Researcher: The target is an acyl carrier protein from Kitasatospora, or possibly one domain of it: MTDIASEQIPDVISQLVNLIAPTKKDRIGPDTKLVSELGYHSLAMVQMGLTLEDVFEFDGLPQERASALETVQEITDLVRELLDEGEGVLPTVDHLQSIVVPLGGDWPPAS

The starting binder is a 79-residue minibinder: SNKLSSKELEEIRKKIREDLDQFEDLIERAKNPERFKQILDVLQDFFEENADGMDEELLKRYIDVYESAIEKLKEAEAQ

In silico complex, binder last:
């Protein structure tokens, strides 16, 4: 049984963001903006929050910090910070796969 | 033209149904009061934007989805 390593968090976040995005892009990076570039509307924001809570088993996301997120990197930083504070857990590969596959993805991403 | 064709109305209703499917999934997955409150706010906006496209069946389904979120919120707050 293999856990996702903390070094893989940026790749996990990038995949989740793109899978949920109403407007797909060929490439997303740390500076990619959720609303203006990926078309995130209110429903997609709810889905992203729930998906992060499911993947990392957070009991909730801090509303003030979550509402201020604009970019992919800011999501990654929030997740790292919460895990460093002892909130949630890094997922197993099987757990992540159970979330990613219904969204139309696969972990690890094909290369 | 100011009239929706039968095909255009069918497309609108298909999208409303797909969005209601997604709301149901989110309600099932949510675990905390803040998410249920967020879902309810989005459901209210959704109704305001889409009510004109709902037939009787979709309106009833919307009400069922909304009431489900209310029940889930009550359960989450009771913990």
């Amino acid at each position: 049984m293999t856990d996702i390593a903390s070094e893989q968090i940026p790749d996990v976040i990038s995949q989740l963001v793109n899978l949920i995005a109403p407007t797909k892009k060929d490439r997303i990076g740390p500076d990619t903006k959720l609303v203006s570039e990926l078309g995130y509307h209110s429903l997609a924001m709810v889905q992203m929050g729930l998906t992060l809570e499911d993947v990392f088993e957070f009991d909730g996301l801090p509303q003030e910090r979550a509402s201020a997120l604009e970019t992919v990197q800011e999501i990654t930083d929030l997740v790292r910070e919460l895990l460093d504070e002892g909130e949630g857990v890094l997922p197993t590969v099987d757990h992540l796969q159970s979330i990613v596959v219904p969204l139309g993805g696969d972990w690890p991403p094909a290369s | 033209s100011n009239k929706l064709s039968s095909k255009e109305l069918e497309e609108i209703r298909k999208k409303i149904r797909e969005d209601l499917d997604q709301f149901e999934d989110l309600i099932e997955r949510a675990k905390n009061p803040e998410r249920f409150k967020q879902i309810l706010d989005v459901l209210q906006d959704f109704f305001e934007e889409n009510a004109d496209g709902m037939d009787e069946e979709l309106l009833k389904r919307y009400i069922d989805v909304y009431e489900s979120a209310i029940e889930k919120l009550k359960e989450a707050e009771a913990q």

Where does it sit?

Modeller: On a helical stretch of the target that presents Ser42, hydrophobic Leu43, Val46 and Leu50, polar Gln47 and Thr51, and acidic Glu53 and Asp54, with Asp59 and Gly60 in a nearby loop. The binder uses its first two helices and the loop between them. All structures and outcomes here are computed predictions, untested by experiment.

Researcher: Does the first step, p.Ala30Ile + p.Glu34Gln + p.Arg35Lys + p.Ile39Ala, improve binding over the starting design?

Modeller: No, predicted binding declines sharply, and the binder has no reliable placement. Originally, its loop residue Ala30 rests on target Leu50. In helix 2, Glu34 grazes target Gln63, Arg35 lies against target Leu50 and forms a salt bridge with Glu53, and Ile39 meets target Val46. With all four changed, no single replacement can be blamed.

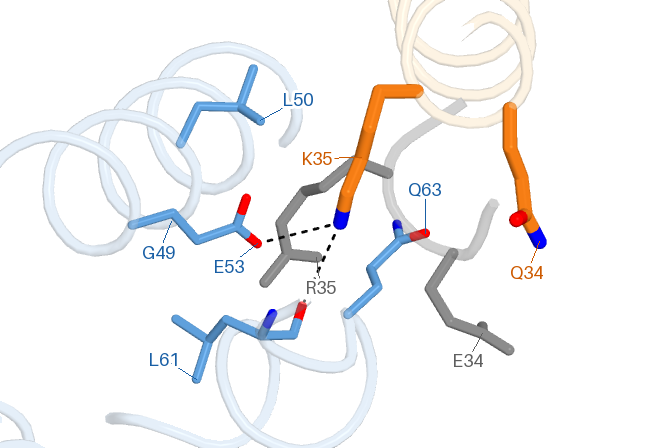
Binder replacements p.Arg35Lys and p.Glu34Gln near target Leu50, Glu53 and Gln63, with old side chains gray, new ones orange and target residues blue. Dashes in these pictures mark polar contacts in a single prediction; the text follows the consensus of the predictions, so the two can differ.

Researcher: Should p.Glu71Ala bind worse than the running best, which is still the starting design?

Modeller: No, it is predicted to bind about the same. Binder position 71, in helix 3, has no lasting target contact as either residue. Binder Arg35 gains a hydrogen bond to the backbone of target Leu61, without evident benefit.

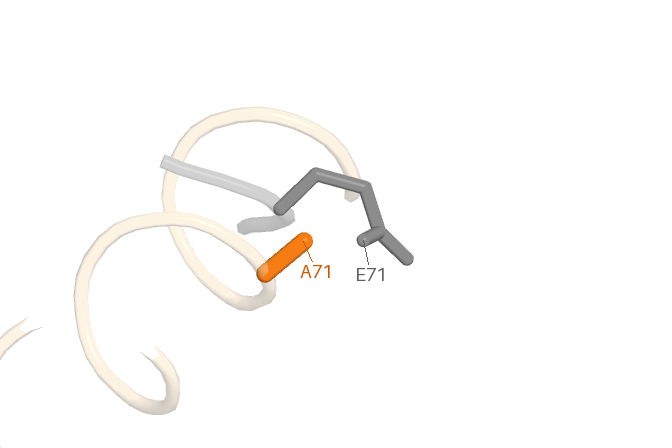
Binder replacement p.Glu71Ala, with no target residue close enough to draw.

Researcher: What is the expected outcome of p.Glu34Asp?

Modeller: Likely comparable to the running best. The binder side chain shortens but keeps its charge, and both versions only brush target Gln63, so little seems to depend on its length.

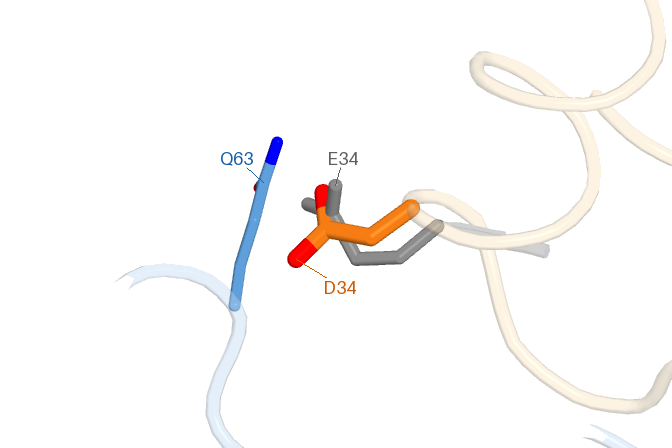
Binder replacement p.Glu34Asp beside target Gln63.

Researcher: Is p.Arg29Thr expected to increase affinity?

Modeller: No, a decrease is expected. From binder helix 1, Arg29 hydrogen-bonds to target Thr51 and forms a salt bridge with Asp54. Threonine, short and uncharged, settles against target Leu50 instead, which apparently cannot repay the two lost polar links.

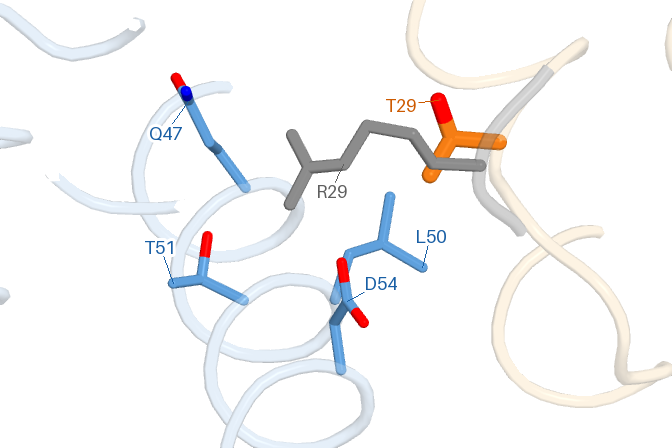
Binder replacement p.Arg29Thr with target Leu50, Thr51 and Asp54.

Researcher: Would one anticipate p.Gln38Val to bind less well than the running best?

Modeller: Yes, weaker binding is anticipated. Gln38, in binder helix 2, lies against target Val46, whereas valine contacts target Gln63. Binder Ala30 also loses target Leu50. The shorter, branched side chain may fit this spot less well, despite being more hydrophobic.

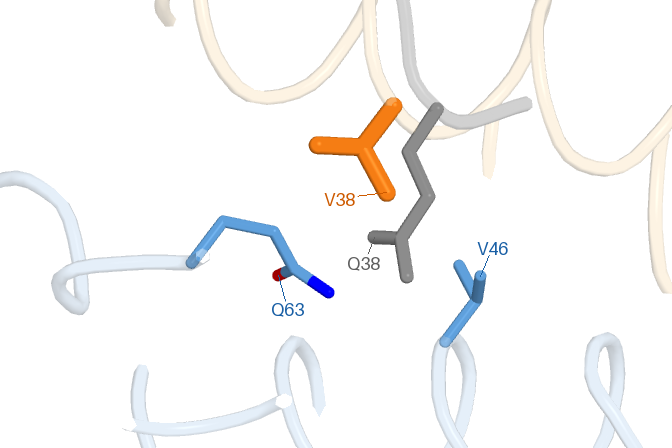
Binder replacement p.Gln38Val with target Val46 and Gln63.

Researcher: If p.Arg29Asn were made, would binding suffer?

Modeller: Yes, it is predicted to suffer. Asparagine can form hydrogen bonds, but here it merely skims target Leu50, and the links to Thr51 and Asp54 disappear. Together with threonine, this suggests that the binder needs arginine's reach, its charge, or both.

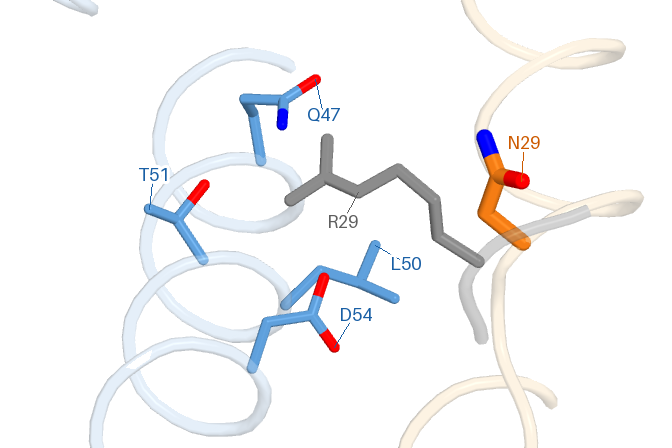
Binder replacement p.Arg29Asn with target Leu50, Thr51 and Asp54.

Researcher: Does p.Ala30Thr improve on the running best?

Modeller: No, predicted binding falls steeply, with no dependable bound arrangement. Binder Ala30 puts just a methyl group against target Leu50. A branched side chain bearing a hydroxyl may crowd that hydrophobic contact or distort the loop.

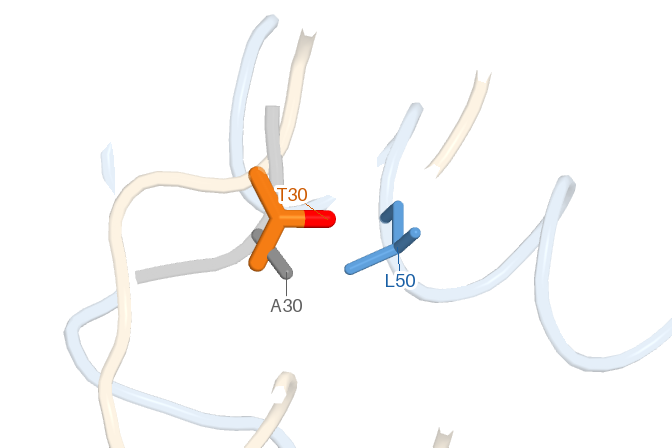
Binder replacement p.Ala30Thr beside target Leu50.

Researcher: Should p.Arg35Tyr bind worse than the running best?

Modeller: Yes, it should bind worse, and its position on the target becomes uncertain. Binder Arg35 lays a flexible chain along target Leu50 and pairs its charged tip with Glu53. A rigid, bulky ring plausibly struggles to serve both neighbours.

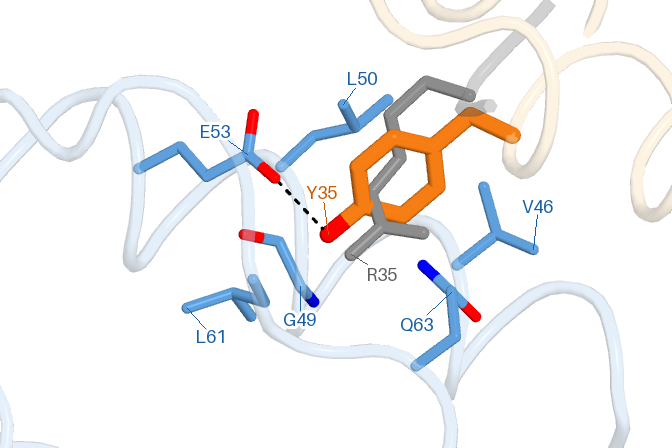
Binder replacement p.Arg35Tyr with target residues including Gly49, Leu50 and Glu53.

Researcher: What outcome is expected for p.Ala30Ile alone?

Modeller: Binding is likely impaired, again without a trustworthy placement. Isoleucine should suit target Leu50 chemically, so its size or branching in the binder loop is the likelier problem. The first step fares worse still, suggesting that its other replacements add to the damage.

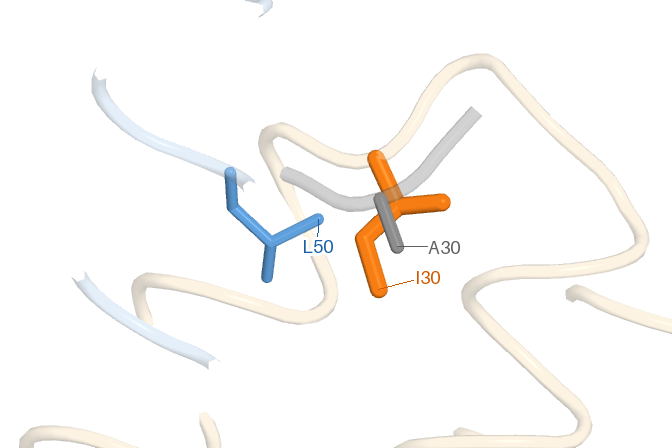
Binder replacement p.Ala30Ile beside target Leu50.

Researcher: Is p.Ala30Met expected to raise affinity?

Modeller: No, a drop is expected. Flexible, unbranched methionine keeps the contact with target Leu50, but binder Leu26 and Ile39 both lose target Val46. All three larger residues do worse than alanine, so space here seems limited.

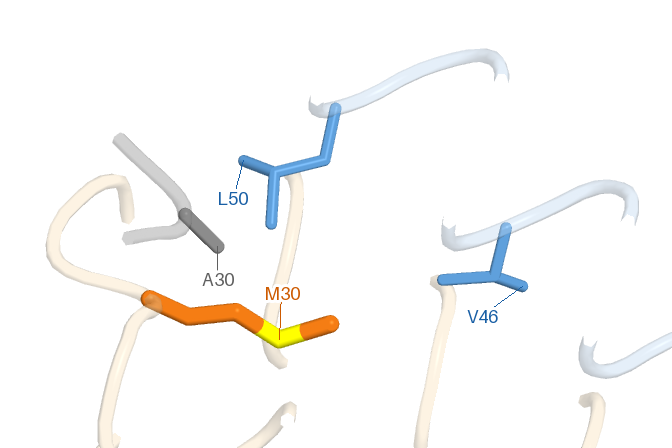
Binder replacement p.Ala30Met with target Val46 and Leu50.

Researcher: Would one anticipate weaker binding from p.Leu26Lys?

Modeller: Yes, far weaker binding is anticipated, and no convincing complex emerges. Leu26, in binder helix 1, nestles among target Leu43, Val46, Gln47 and Leu50. Lysine would bring a charge into this largely hydrophobic centre, probably at a high cost in lost hydration.

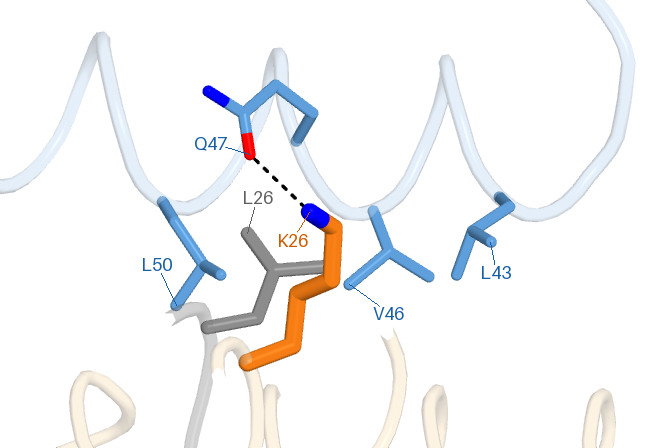
Binder replacement p.Leu26Lys with target Leu43, Val46, Gln47 and Leu50.

Researcher: Would binding suffer with p.Gln22Ile?

Modeller: No, it is predicted to improve greatly. Gln22, in binder helix 1, touches target Leu43 and hydrogen-bonds to Gln47. Isoleucine gives up that bond and packs against both, probably covering the hydrophobic patch better. Elsewhere, binder Arg29 gains target Leu50 and binder Arg35 gains target Gly49, while binder Ile39 loses target Val46. This becomes the running best.

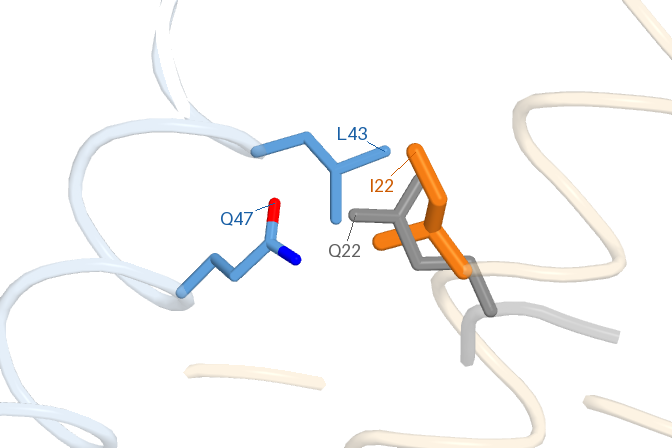
Binder replacement p.Gln22Ile with target Leu43 and Gln47.

Researcher: Does adding p.Asn32Arg improve binding?

Modeller: Yes, predicted binding improves. In the running best, binder loop residue Asn32 has only glancing contact with target Asp59. Arginine forms a salt bridge with it, and its length and positive charge seem well matched to this acidic edge. The replacement is carried forward alongside Ile22.

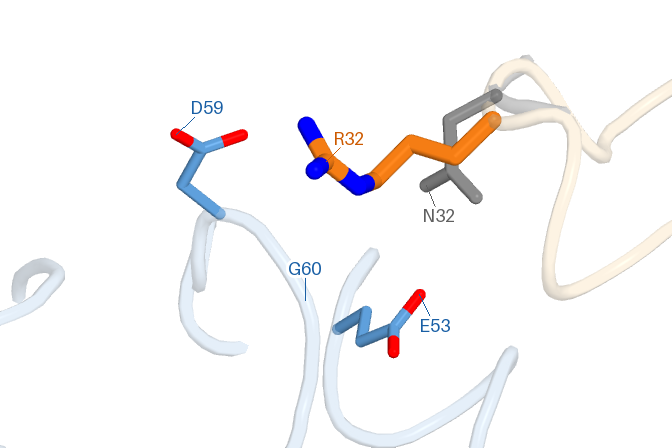
Binder replacement p.Asn32Arg with target Glu53, Asp59 and Gly60.

Researcher: Should p.Glu49Asp bind worse than the running best?

Modeller: No, it should bind about equally. Neither acid at binder position 49, in helix 2, holds a steady target contact. Binder Arg35 loses a hydrogen bond to the backbone of target Gly49, at no apparent cost. The replacement is not kept.

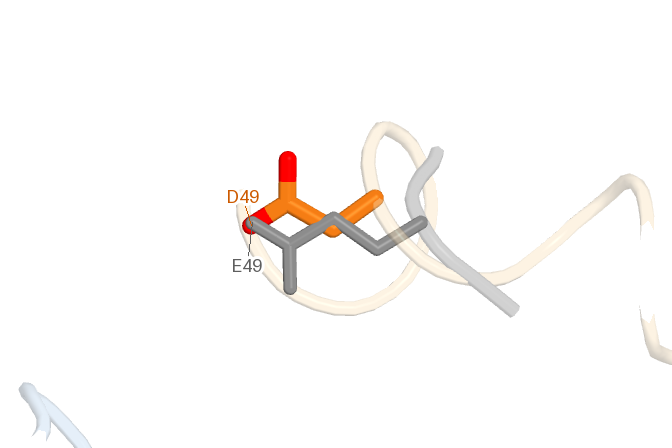
Binder replacement p.Glu49Asp, with no target residue near enough to show.

Researcher: What is the expected outcome of p.Leu26Met + p.Arg29Asn + p.Arg32Val + p.Val42Leu?

Modeller: Likely severely impaired, with no settled binding position. The set removes the binder arginines that pair with target Asp54 and Asp59. It also reshapes binder Leu26, against target Val46, Gln47 and Leu50, and helix 2's Val42, against target Ser42 and Leu43. Asn29 is unfavourable alone in the starting design, but the shares here cannot be separated.

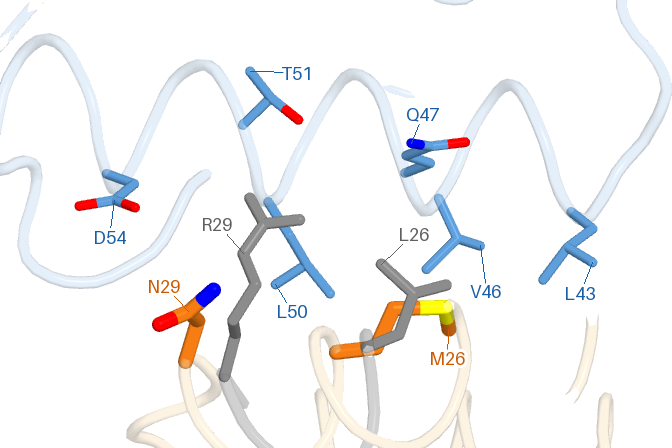
Binder replacements p.Leu26Met and p.Arg29Asn with target residues including Val46, Leu50, Thr51 and Asp54.

Researcher: Is p.Asp19Ser + p.Phe23Val + p.Leu26Phe + p.Val42Tyr expected to increase affinity?

Modeller: No, a large decrease is expected, and the bound arrangement is unresolved. Binder Asp19 and Phe23, in helix 1, and Val42 all touch target Leu43, with binder Leu26 covering the adjoining surface. Shrinking two side chains while putting rings on the other two probably spoils the fit, though none is isolated.

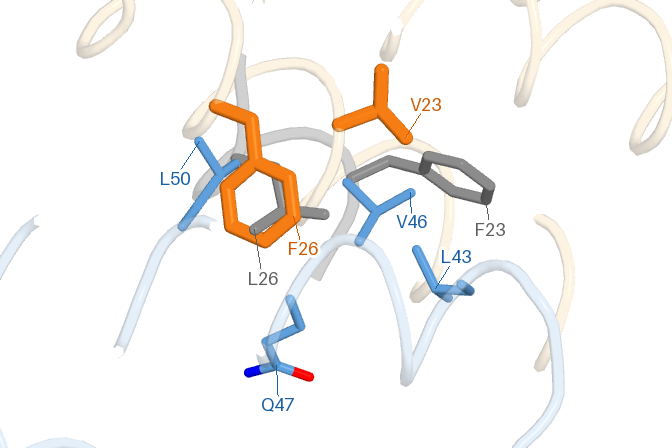
Binder replacements p.Leu26Phe and p.Phe23Val with target Leu43, Val46, Gln47 and Leu50.

Researcher: Would one anticipate p.Glu34Asp + p.Arg35Gln + p.Lys60Glu + p.Ala76Val to bind less well?

Modeller: No, one would anticipate better binding. Binder Gln35 stays against target Leu50, trades arginine's salt bridge with Glu53 for a hydrogen bond, and lets go of target Gly49. Binder Arg32 now forms a salt bridge with target Glu53, while binder Arg29 loses target Leu50. Binder position 34 and helix 3 positions 60 and 76 have no steady target contact before or after. The rearrangement around Glu53 may help, but no single replacement can take the credit. All four join the running best.

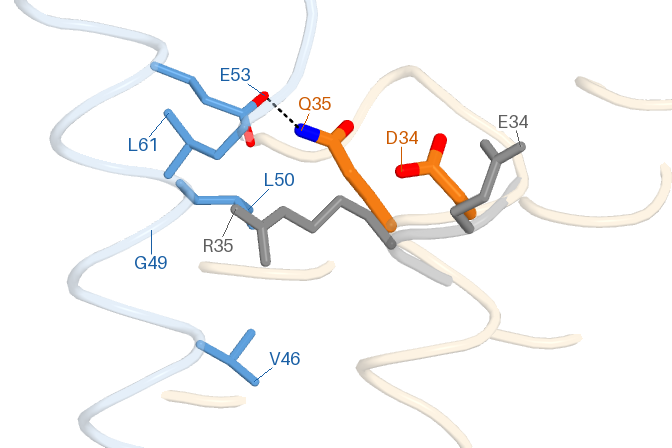
Binder replacements p.Arg35Gln and p.Glu34Asp with target residues including Gly49, Leu50 and Glu53.

Researcher: If p.Arg29Glu were made, would binding suffer?

Modeller: Yes, it is predicted to suffer badly. Binder Arg29's bonds to target Thr51 and Asp54 vanish, and glutamate finds no stable partner. Its negative charge is probably repelled by Asp54, which would explain a larger loss than with neutral threonine or asparagine.

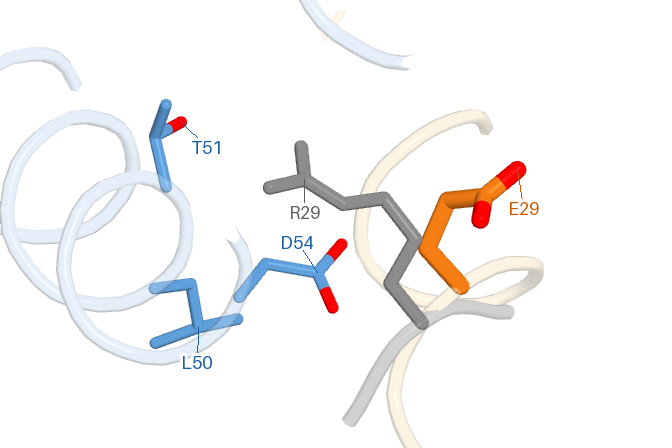
Binder replacement p.Arg29Glu with target Leu50, Thr51 and Asp54.

Researcher: Which design is best overall?

Modeller: The one carrying p.Gln22Ile + p.Asn32Arg + p.Glu34Asp + p.Arg35Gln + p.Lys60Glu + p.Ala76Val. It has a confidently modelled interface and is predicted to bind far better than the start.

Its sequence is: SNKLSSKELEEIRKKIREDLDIFEDLIERAKRPDQFKQILDVLQDFFEENADGMDEELLERYIDVYESAIEKLKEVEAQ

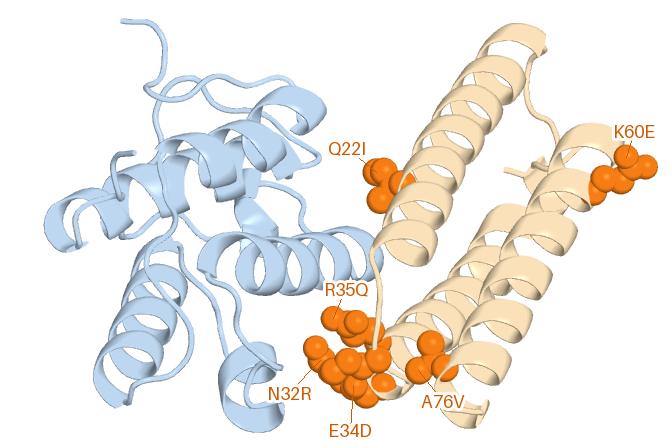
The whole final complex, with the target pale blue, the binder pale orange and side chains that differ from the start as orange spheres.

Researcher: So what does this target want from a binder?

Modeller: The predictions favour close hydrophobic cover for its helix. Binder Ile22 and Leu26 lie over target Leu43, Gln47 and Leu50, with isoleucine much preferred to glutamine at 22. Binder Asp19, Phe23 and Val42 complete the surroundings of target Leu43, and binder Gln38 meets target Val46.

At the acidic edge, they favour long, positive side chains: binder Arg29 for target Thr51 and Asp54, and binder Arg32 for target Glu53 or Asp59. Binder position 35 accommodates flexible, polar arginine or glutamine spanning target Leu50 and Glu53.

On the binder, they argue against lysine at 26, short or acidic residues at 29, enlarging Ala30, tyrosine at 35, valine at 38, and reshaping several central contacts at once.